# Substitutions in a minibinder against a GNAT family N-acetyltransferase

The target is a GNAT family N-acetyltransferase from Gammaproteobacteria.

Target sequence: MRDAVRITLRDYCEADIDAIHQLLNNYDVSRFLSSRIPFPYTREDAVWWVNTGSQNEITRVIEFNQQLAGIIGVARGPHENYRCGELGYWLGEPFWGRGLATLAVSRMTEMIFNETDIVRLFAPIYDCNKASMRVVEKCGYKLEGVAKTSIFKDGRFYDEHIYARLKADIKP

Starting binder sequence: MAPNYDALSDEERAQWLAFRDVRDRLFQQIRALKRRMRRNPEEVSPEDERRLRRLQSQLLWILQEMEARFEHKLYS

A model of the two together, with the target as the first chain:
């Protein structure tokens, strides 16, 4: 029996800027993220995120062995969707294949349902990003549908698989 | 997800790394050109637009080749 892999979800600090810049300036990390995250990713982009952009979401650093491994966050929906949150995350390439994403998604899901008035979390996932589909499936998210040809990024079209988890499906 | 680098031969791995370098260089060139065109729209020429389209076509080709040649093996 293997010892449990451990992570911490923590608030950002100034020291995170360089790590975020280095890890996210990698197209193989960012290719299936929102186009709002540019590539090349610059240090100035990381400064903006840590000091400004992160204030608009419920977001945390994923920390593993006292290193920043990635970021996870939930963006609250607008208007009539304000009780819904869009989940997104990334891990730096050196931290892949260790089960960290599943731990982070599970921990964030629990925190959101216990500590906020959000009742629905959803994750739109690029059709070719099967790893992220498996991560959210392990965390109890269920496929609700496929938005065909909904993404145009870097000259290519993709479908989105929409996964969701509802607070009501978790027994009190 | 950890890529399965052992699914690639040494030659394939070297090619994949070379493709990654070209891909990233094309992204940098496209971003730099788009930034200049956005900052100075009155100075944008038909040659600038042709260069942008050529770079974007090269990027698309590289992305498709990397998917076809390597990524099925790396992530299957």
């Amino acid at each position: 029996m293997r010892d449990a892999v451990r992570i911490t979800l923590r608030d950002y600090c100034e020291a995170d800027i360089d790590a975020i810049h280095q890890l996210l300036n990698n197209y193989d990390v960012s290719r299936f993220l929102s186009s709002r995250i540019p590539f090349p990713y610059t240090r100035e982009d990381a400064v903006w995120w840590v000091n400004t952009g992160s204030q608009n979401e419920i977001t945390r650093v994923i920390e593993f062995n006292q290193q920043l491994a990635g970021i996870i966050g939930v963006a609250r929906g607008p208007h009539e969707n304000y009780r819904c949150g869009e989940l997104g995350y990334w891990l730096g390439e050196p931290f892949w294949g260790r089960g960290l994403a599943t731990l982070a998604v599970s921990r964030m899901t629990e925190m959101i349902f216990n500590e906020t008035d959000i009742v629905r979390l959803f994750a739109p996932i690029y059709d070719c990003n099967k790893a992220s589909m498996r991560v959210v499936e392990k965390c109890g998210y269920k496929l609700e549908g496929v938005a065909k040809t909904s993404i145009f990024k870097d000259g290519r079209f993709y479908d989105e698989h929409i996964y969701a988890r509802l607070k009501a499906d978790i027994k009190p | 997800m950890a890529p399965n680098y052992d699914a690639l031969s040494d030659e394939e791995r070297a090619q994949w790394l070379a493709f990654r370098d070209v891909r990233d260089r094309l992204f940098q060139q496209i971003r730099a050109l788009k930034r200049r065109m956005r900052r100075n729209p009155e100075e944008v020429s038909p040659e600038d637009e042709r260069r942008l389209r050529r770079l974007q076509s090269q990027l698309l080709w590289i992305l498709q080749e990397m998917e076809a040649r390597f990524e099925h093996k790396l992530y299957s």

All structures and outcomes here are computed predictions rather than measurements.

## L63W

Binder L63, on helix 2, only grazes target Y27, D154 and R156. Replacing it with tryptophan gives a loss in predicted affinity, so leucine stays.

The larger ring packs against all three target residues. These added contacts do not explain the loss, but they show that filling more space need not help.

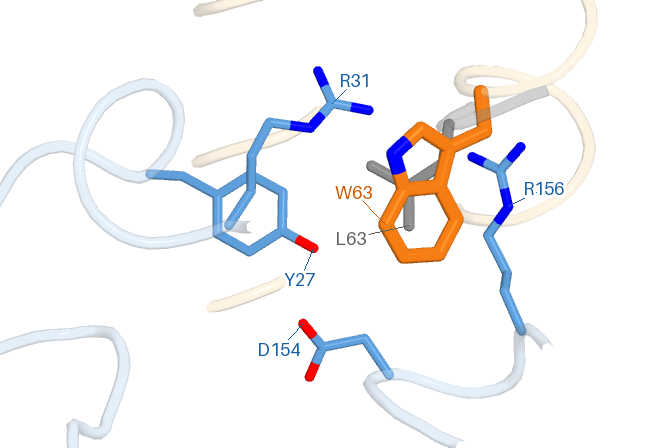
L63W beside target Y27, R31, D154 and R156, with the old side chain gray, the new one orange and target residues blue. Throughout, dashed lines are the polar contacts of just the one model drawn; some don't hold up in repeat predictions, and the text doesn't count them.

## Q28Y

Binder Q28, on helix 1, rests against target P40. Introduced into this binder, Q28Y improves predicted binding and is carried forward.

Tyrosine keeps the P40 contact and adds a hydrogen bond to target N25. Its ring probably suits the proline surface while holding the hydroxyl within reach of a polar partner.

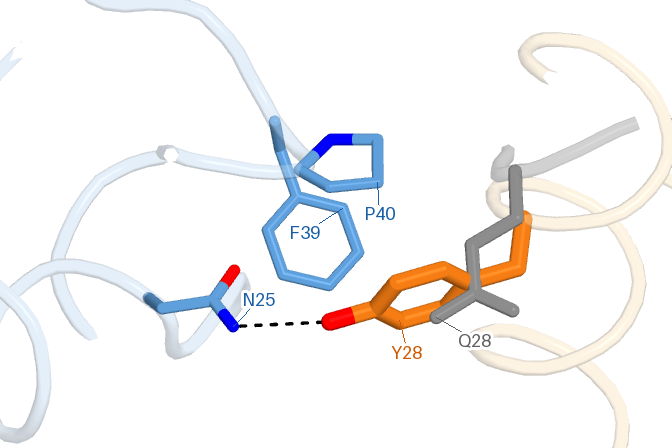
Q28Y with target N25, F39 and P40.

## Y28P

Proline now replaces binder Y28, which touches target N25 and P40. The modelled complex binds less tightly than that of the best design so far, and tyrosine stays.

Proline still meets P40, and binder L63 gains contact with target R156, but the N25 hydrogen bond disappears. That loss is a likely cause, perhaps compounded by proline's tendency to disturb helices.

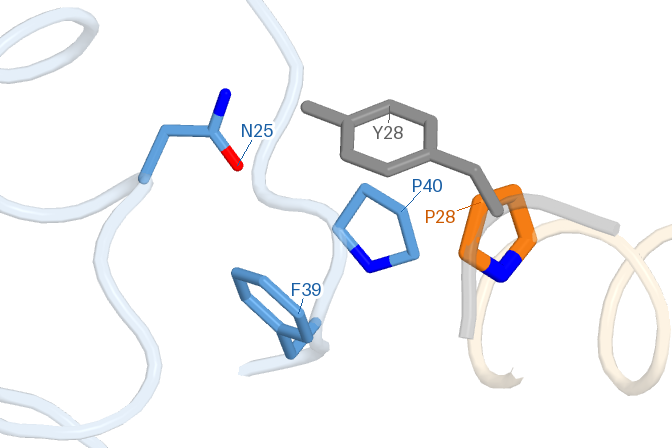
Y28P with target N25, F39 and P40.

## F27L and E67A

Binder F27, on helix 1, lies against target Y27, F39 and D154, while binder E67, on helix 2, forms a salt bridge with target R156. Built from the best design so far, the F27L/E67A variant is the weaker predicted binder and is dropped.

Leucine keeps the two aromatic partners but loses D154, and alanine cannot form the salt bridge. New contacts elsewhere, including a salt bridge from binder R31 to target D45, apparently do not compensate. Either substitution could be responsible.

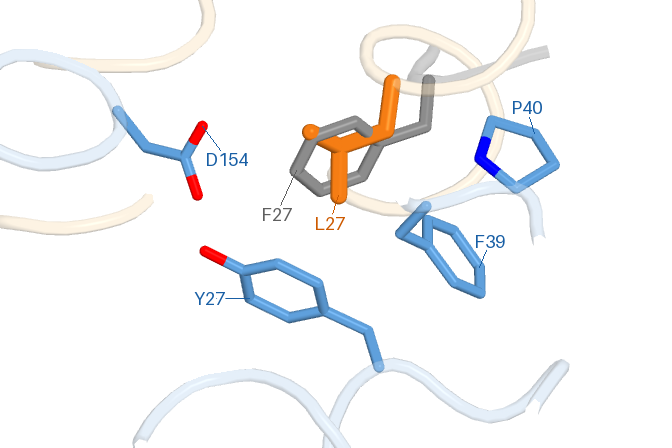
F27L with target Y27, F39, P40 and D154.

## Y5F and Q64N

Binder Y5, in the N-terminal loop, hydrogen-bonds to target E93, while binder Q64, on helix 2, has no stable target contact. As a result of Y5F and Q64N, predicted affinity increases, and both are kept.

F5 only brushes target E93 and W96, as N64 does target R156. Elsewhere, binder W16 and L63 gain packing against target D28 and R156 respectively, and binder R20 hydrogen-bonds to target N26. The binder may settle differently, though neither substitution can be credited alone.

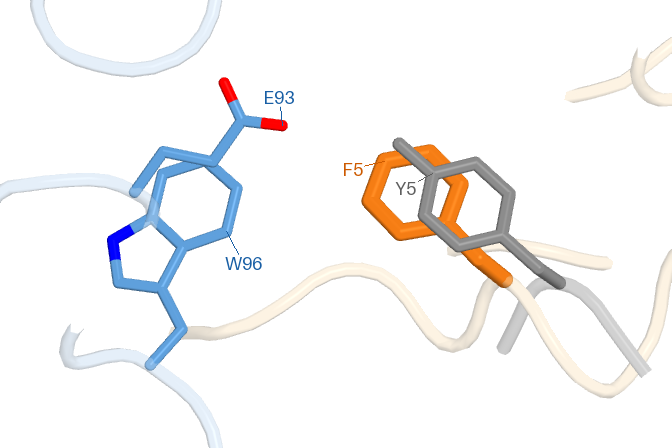
Y5F with target E93 and W96.

## A2W and F27V

Binder A2, in the N-terminal loop, touches target W96, and binder F27 sits against target Y27, F39 and D154. The A2W/F27V variant shows a large loss in predicted affinity and is discarded.

The binder cannot be placed reliably, so there are no contacts to interpret. Tryptophan might crowd the loop, or the short, branched valine might fail to fill the space that phenylalanine leaves.

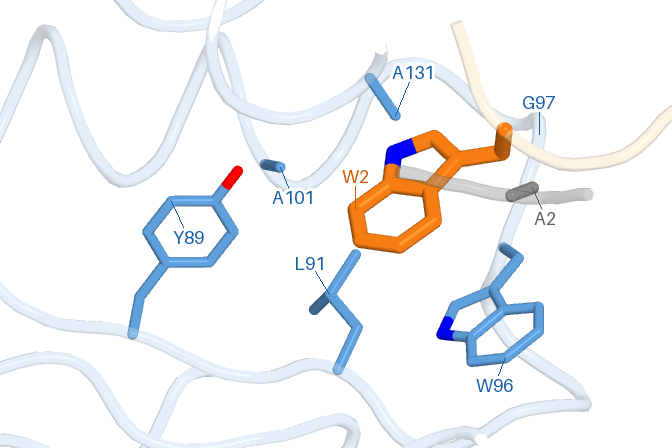
A2W with nearby target residues including Y89, L91, W96 and A131.

## M1S and F27L

Binder M1 packs against target A131. Here it becomes serine, while leucine again replaces binder F27 beside target Y27, F39 and D154. The pair is a major setback for predicted binding and is not kept.

Serine only skims target A131 and R134, and leucine again misses D154. Binder W16 and L63 lose their packing against target D28 and Y27, although binder R31 gains contacts. Suspicion falls on position 27, but this variant does not isolate it.

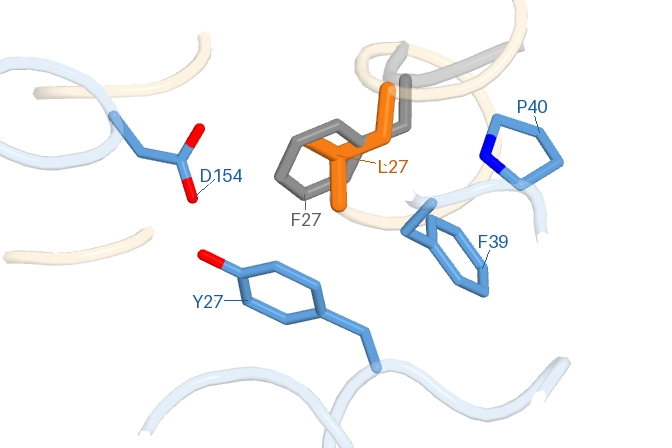
F27L with target Y27, F39, P40 and D154.

## F27K

Binder F27 now changes alone, placing lysine where the ring meets target Y27, F39 and D154. This complex is predicted to bind far less tightly than that of the best design so far, so phenylalanine stays.

Lysine touches both aromatic residues and even forms a salt bridge with D154, while binder L63 loses contact with target Y27. The site probably needs a broad, rigid, nonpolar face. A flexible chain fits less snugly, and a salt bridge may not repay the cost of stripping water from its charges.

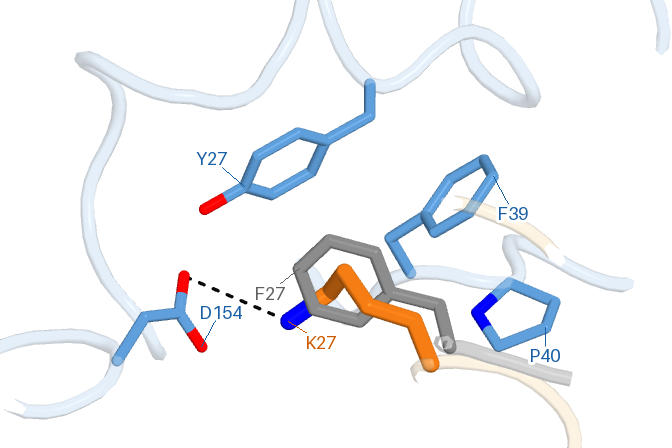
F27K with target Y27, F39, P40 and D154.

## R20Y, R23L, Y28F and E67R

On helix 1, binder R20 bonds to target N26, D28 and E93, binder R23 meets target Y27 and D28, and binder Y28 meets target N25 and P40. On helix 2, binder E67 pairs with target R156. The variant with all four substitutions is a far weaker predicted binder and is dropped.

No dependable bound arrangement emerges. Plausibly, removing both arginines leaves the target's acidic D28 and E93 unpaired, while binder R67 repels target R156. Y28F also removes a hydrogen-bonding hydroxyl, and these effects cannot be separated.

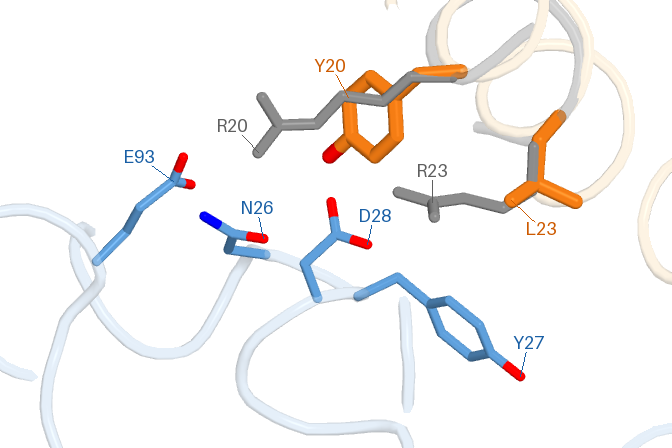
R20Y and R23L laid onto the earlier design's pose, with target N26, Y27, D28 and E93.

## Y28N

Asparagine replaces binder Y28, the partner of target N25 and P40. As a result, predicted affinity decreases, and tyrosine is retained.

Asparagine touches P40 but makes no bond to N25. Glutamine and proline also lack that bond, which suggests that tyrosine's reach and ring matter more than polarity alone.

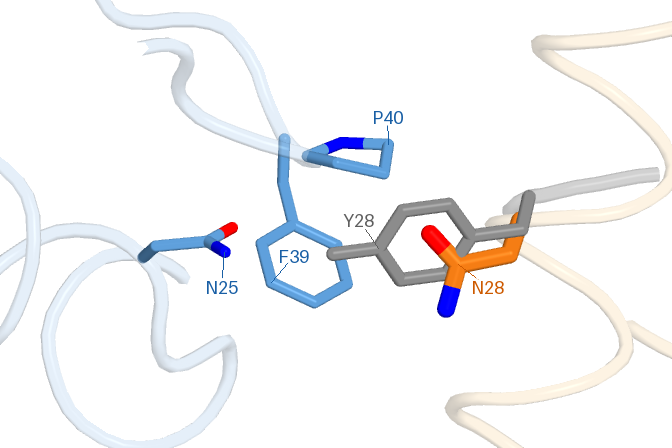
Y28N with target N25, F39 and P40.

## E67A and E71D

On helix 2, binder E67 and E71 form salt bridges with target R156 and R31 respectively. The E67A/E71D variant brings a gain in predicted affinity and becomes the best design so far.

The shorter D71 keeps its salt bridge, while A67 hardly reaches either arginine. Binder N64 now hydrogen-bonds to target R156, and binder M1 gains contacts with target L33 and S132. Binder R23 no longer sits near the like charge of target R31. These shifts may outweigh the lost bridge and reduced packing on R156. The E67 salt bridge appears dispensable, at least in this setting.

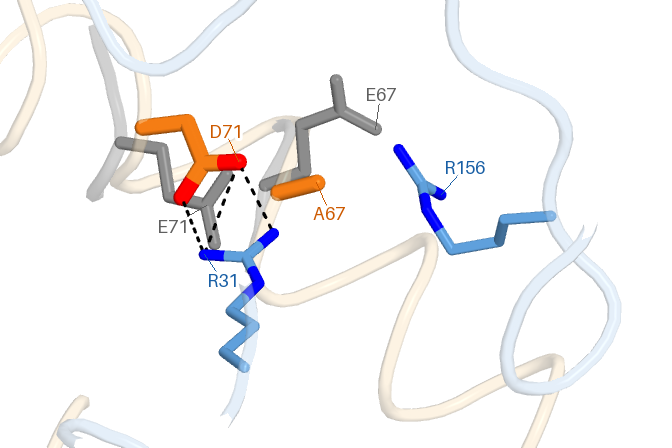
E67A and E71D with target R31 and R156.

## F5Y and L63Y

Binder F5 now rests on target W96, and binder L63 on target Y27. Introducing tyrosine at both positions is a large setback for predicted binding, and neither is kept.

Y5 retains W96 and regains its bond to target E93. Y63 packs against target Y27, R31 and R156 and hydrogen-bonds to target R31 and Y158. These richer contacts do not explain the result. Together with L63W, it hints that position 63 tolerates large rings poorly, though F5Y may contribute.

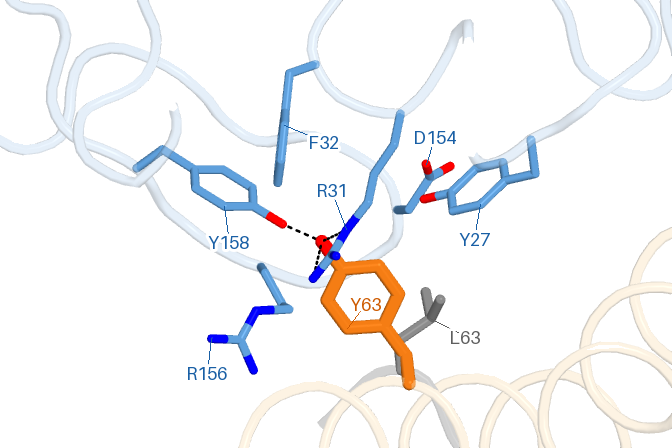
L63Y with target Y27, R31, F32, D154, R156 and Y158.

## M1S, A2G, W16Y and W61K

Binder M1 packs against target L33 and Y89, with backbone hydrogen bonds to target N129 and S132. Binder A2 touches target W96, binder W16 on helix 1 touches target D28, and binder W61 on helix 2 has no lasting contact. With all four substituted, the modelled complex binds more tightly, and this becomes the best design so far.

S1 makes a backbone hydrogen bond to target Y89, G2 largely releases W96, and K61 still lacks a steady partner. Y16 keeps the D28 packing and adds a hydrogen bond to it. That bond is a plausible contributor, but the gain belongs to the set.

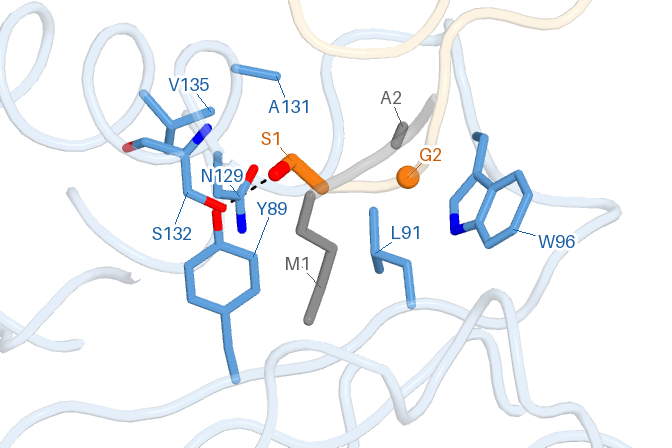
M1S and A2G with target residues including Y89, W96, N129 and S132.

## R23H, R31F, N64D and S76N

Binder R23 lies against target Y27 and pairs with target D28, while binder R31, also on helix 1, touches target P40. Binder N64 hydrogen-bonds to target R156, and the backbone of the binder's terminal S76 to target R134. The variant changing all four is a much weaker predicted binder and is set aside.

Its placement on the target is too uncertain to assign contacts. One possible cause is that histidine, shorter and mostly neutral, cannot replace arginine opposite D28.

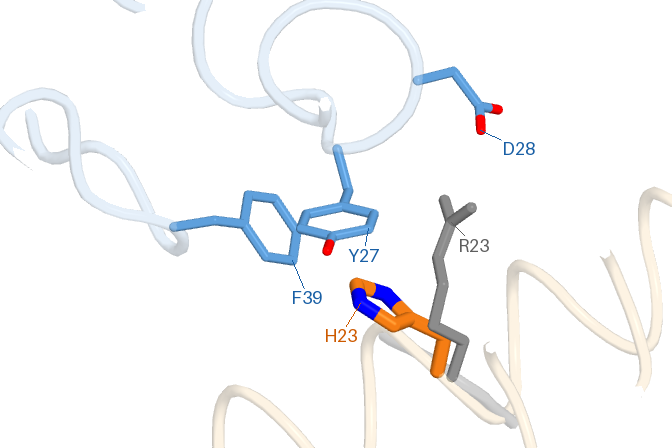
R23H laid onto the earlier design's pose, with target Y27, D28 and F39.

## P3A and L74P

Binder P3, in the N-terminal loop, lies against target W96, while binder L74, late in helix 2, has no consistent target contact. With P3A and L74P, expected affinity decreases, and neither is kept.

Neither new residue holds a target contact. Binder S1 loses its bond to target Y89, and binder F5 and Y16 lose packing against target W96 and D28. P3 may organize the loop, though proline at 74 could also disturb its helix.

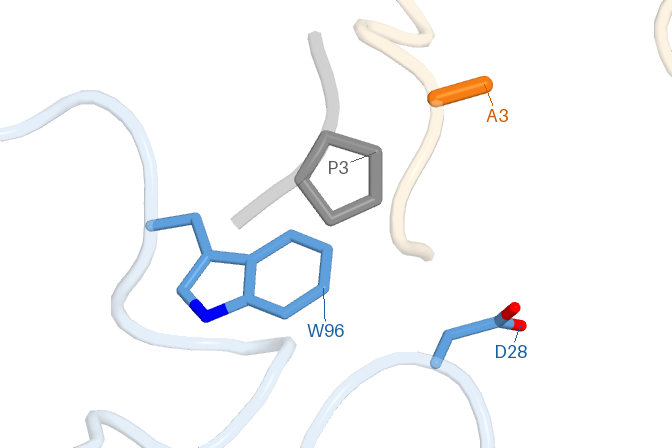
P3A with target D28 and W96.

## The resulting design

The best design overall carries M1S, A2G, Y5F, W16Y, Q28Y, W61K, Q64N, E67A and E71D. It is predicted to bind far better than the start, and its interface is modelled with confidence.

Final sequence: SGPNFDALSDEERAQYLAFRDVRDRLFYQIRALKRRMRRNPEEVSPEDERRLRRLQSQLLKILNEMAARFDHKLYS

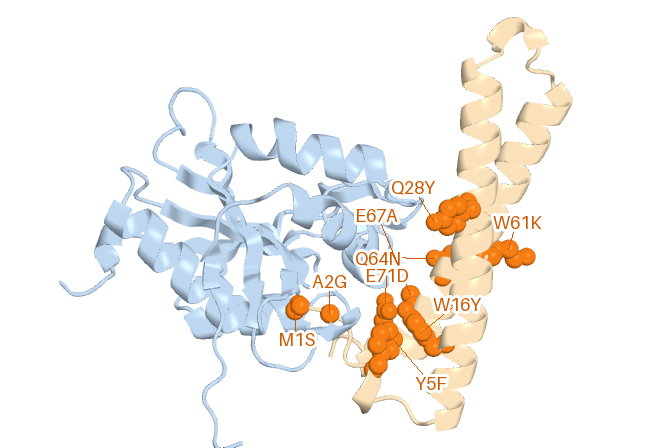
The final complex, with the target pale blue, the binder pale orange and side chains that differ from the start as orange spheres.

## What this target wants from a binder

The predictions favor an aromatic center on helix 1: phenylalanine at binder position 27 against target Y27, F39 and D154, and tyrosine at 28 spanning target P40 and N25. Single substitutions support both choices.

The evidence around this center comes mostly from grouped changes. It favors arginines at binder positions 20 and 23 facing the target's acidic patch at D28 and E93, with tyrosine at 16 also bonding to D28. On helix 2, it favors leucine at 63, a small amide at 64 for target R156, and alanine at 67 together with aspartate at 71 for target R31. In the loop, binder P3 and F5 supply nonpolar rings for target W96.

The predictions disfavor aliphatic or charged replacements at binder position 27, proline or amides at 28, and bulky aromatics at 63. They also disfavor combinations that remove the helix 1 arginines facing target D28. Extra contacts alone are an unreliable guide, since several variants gain them and still lose predicted affinity.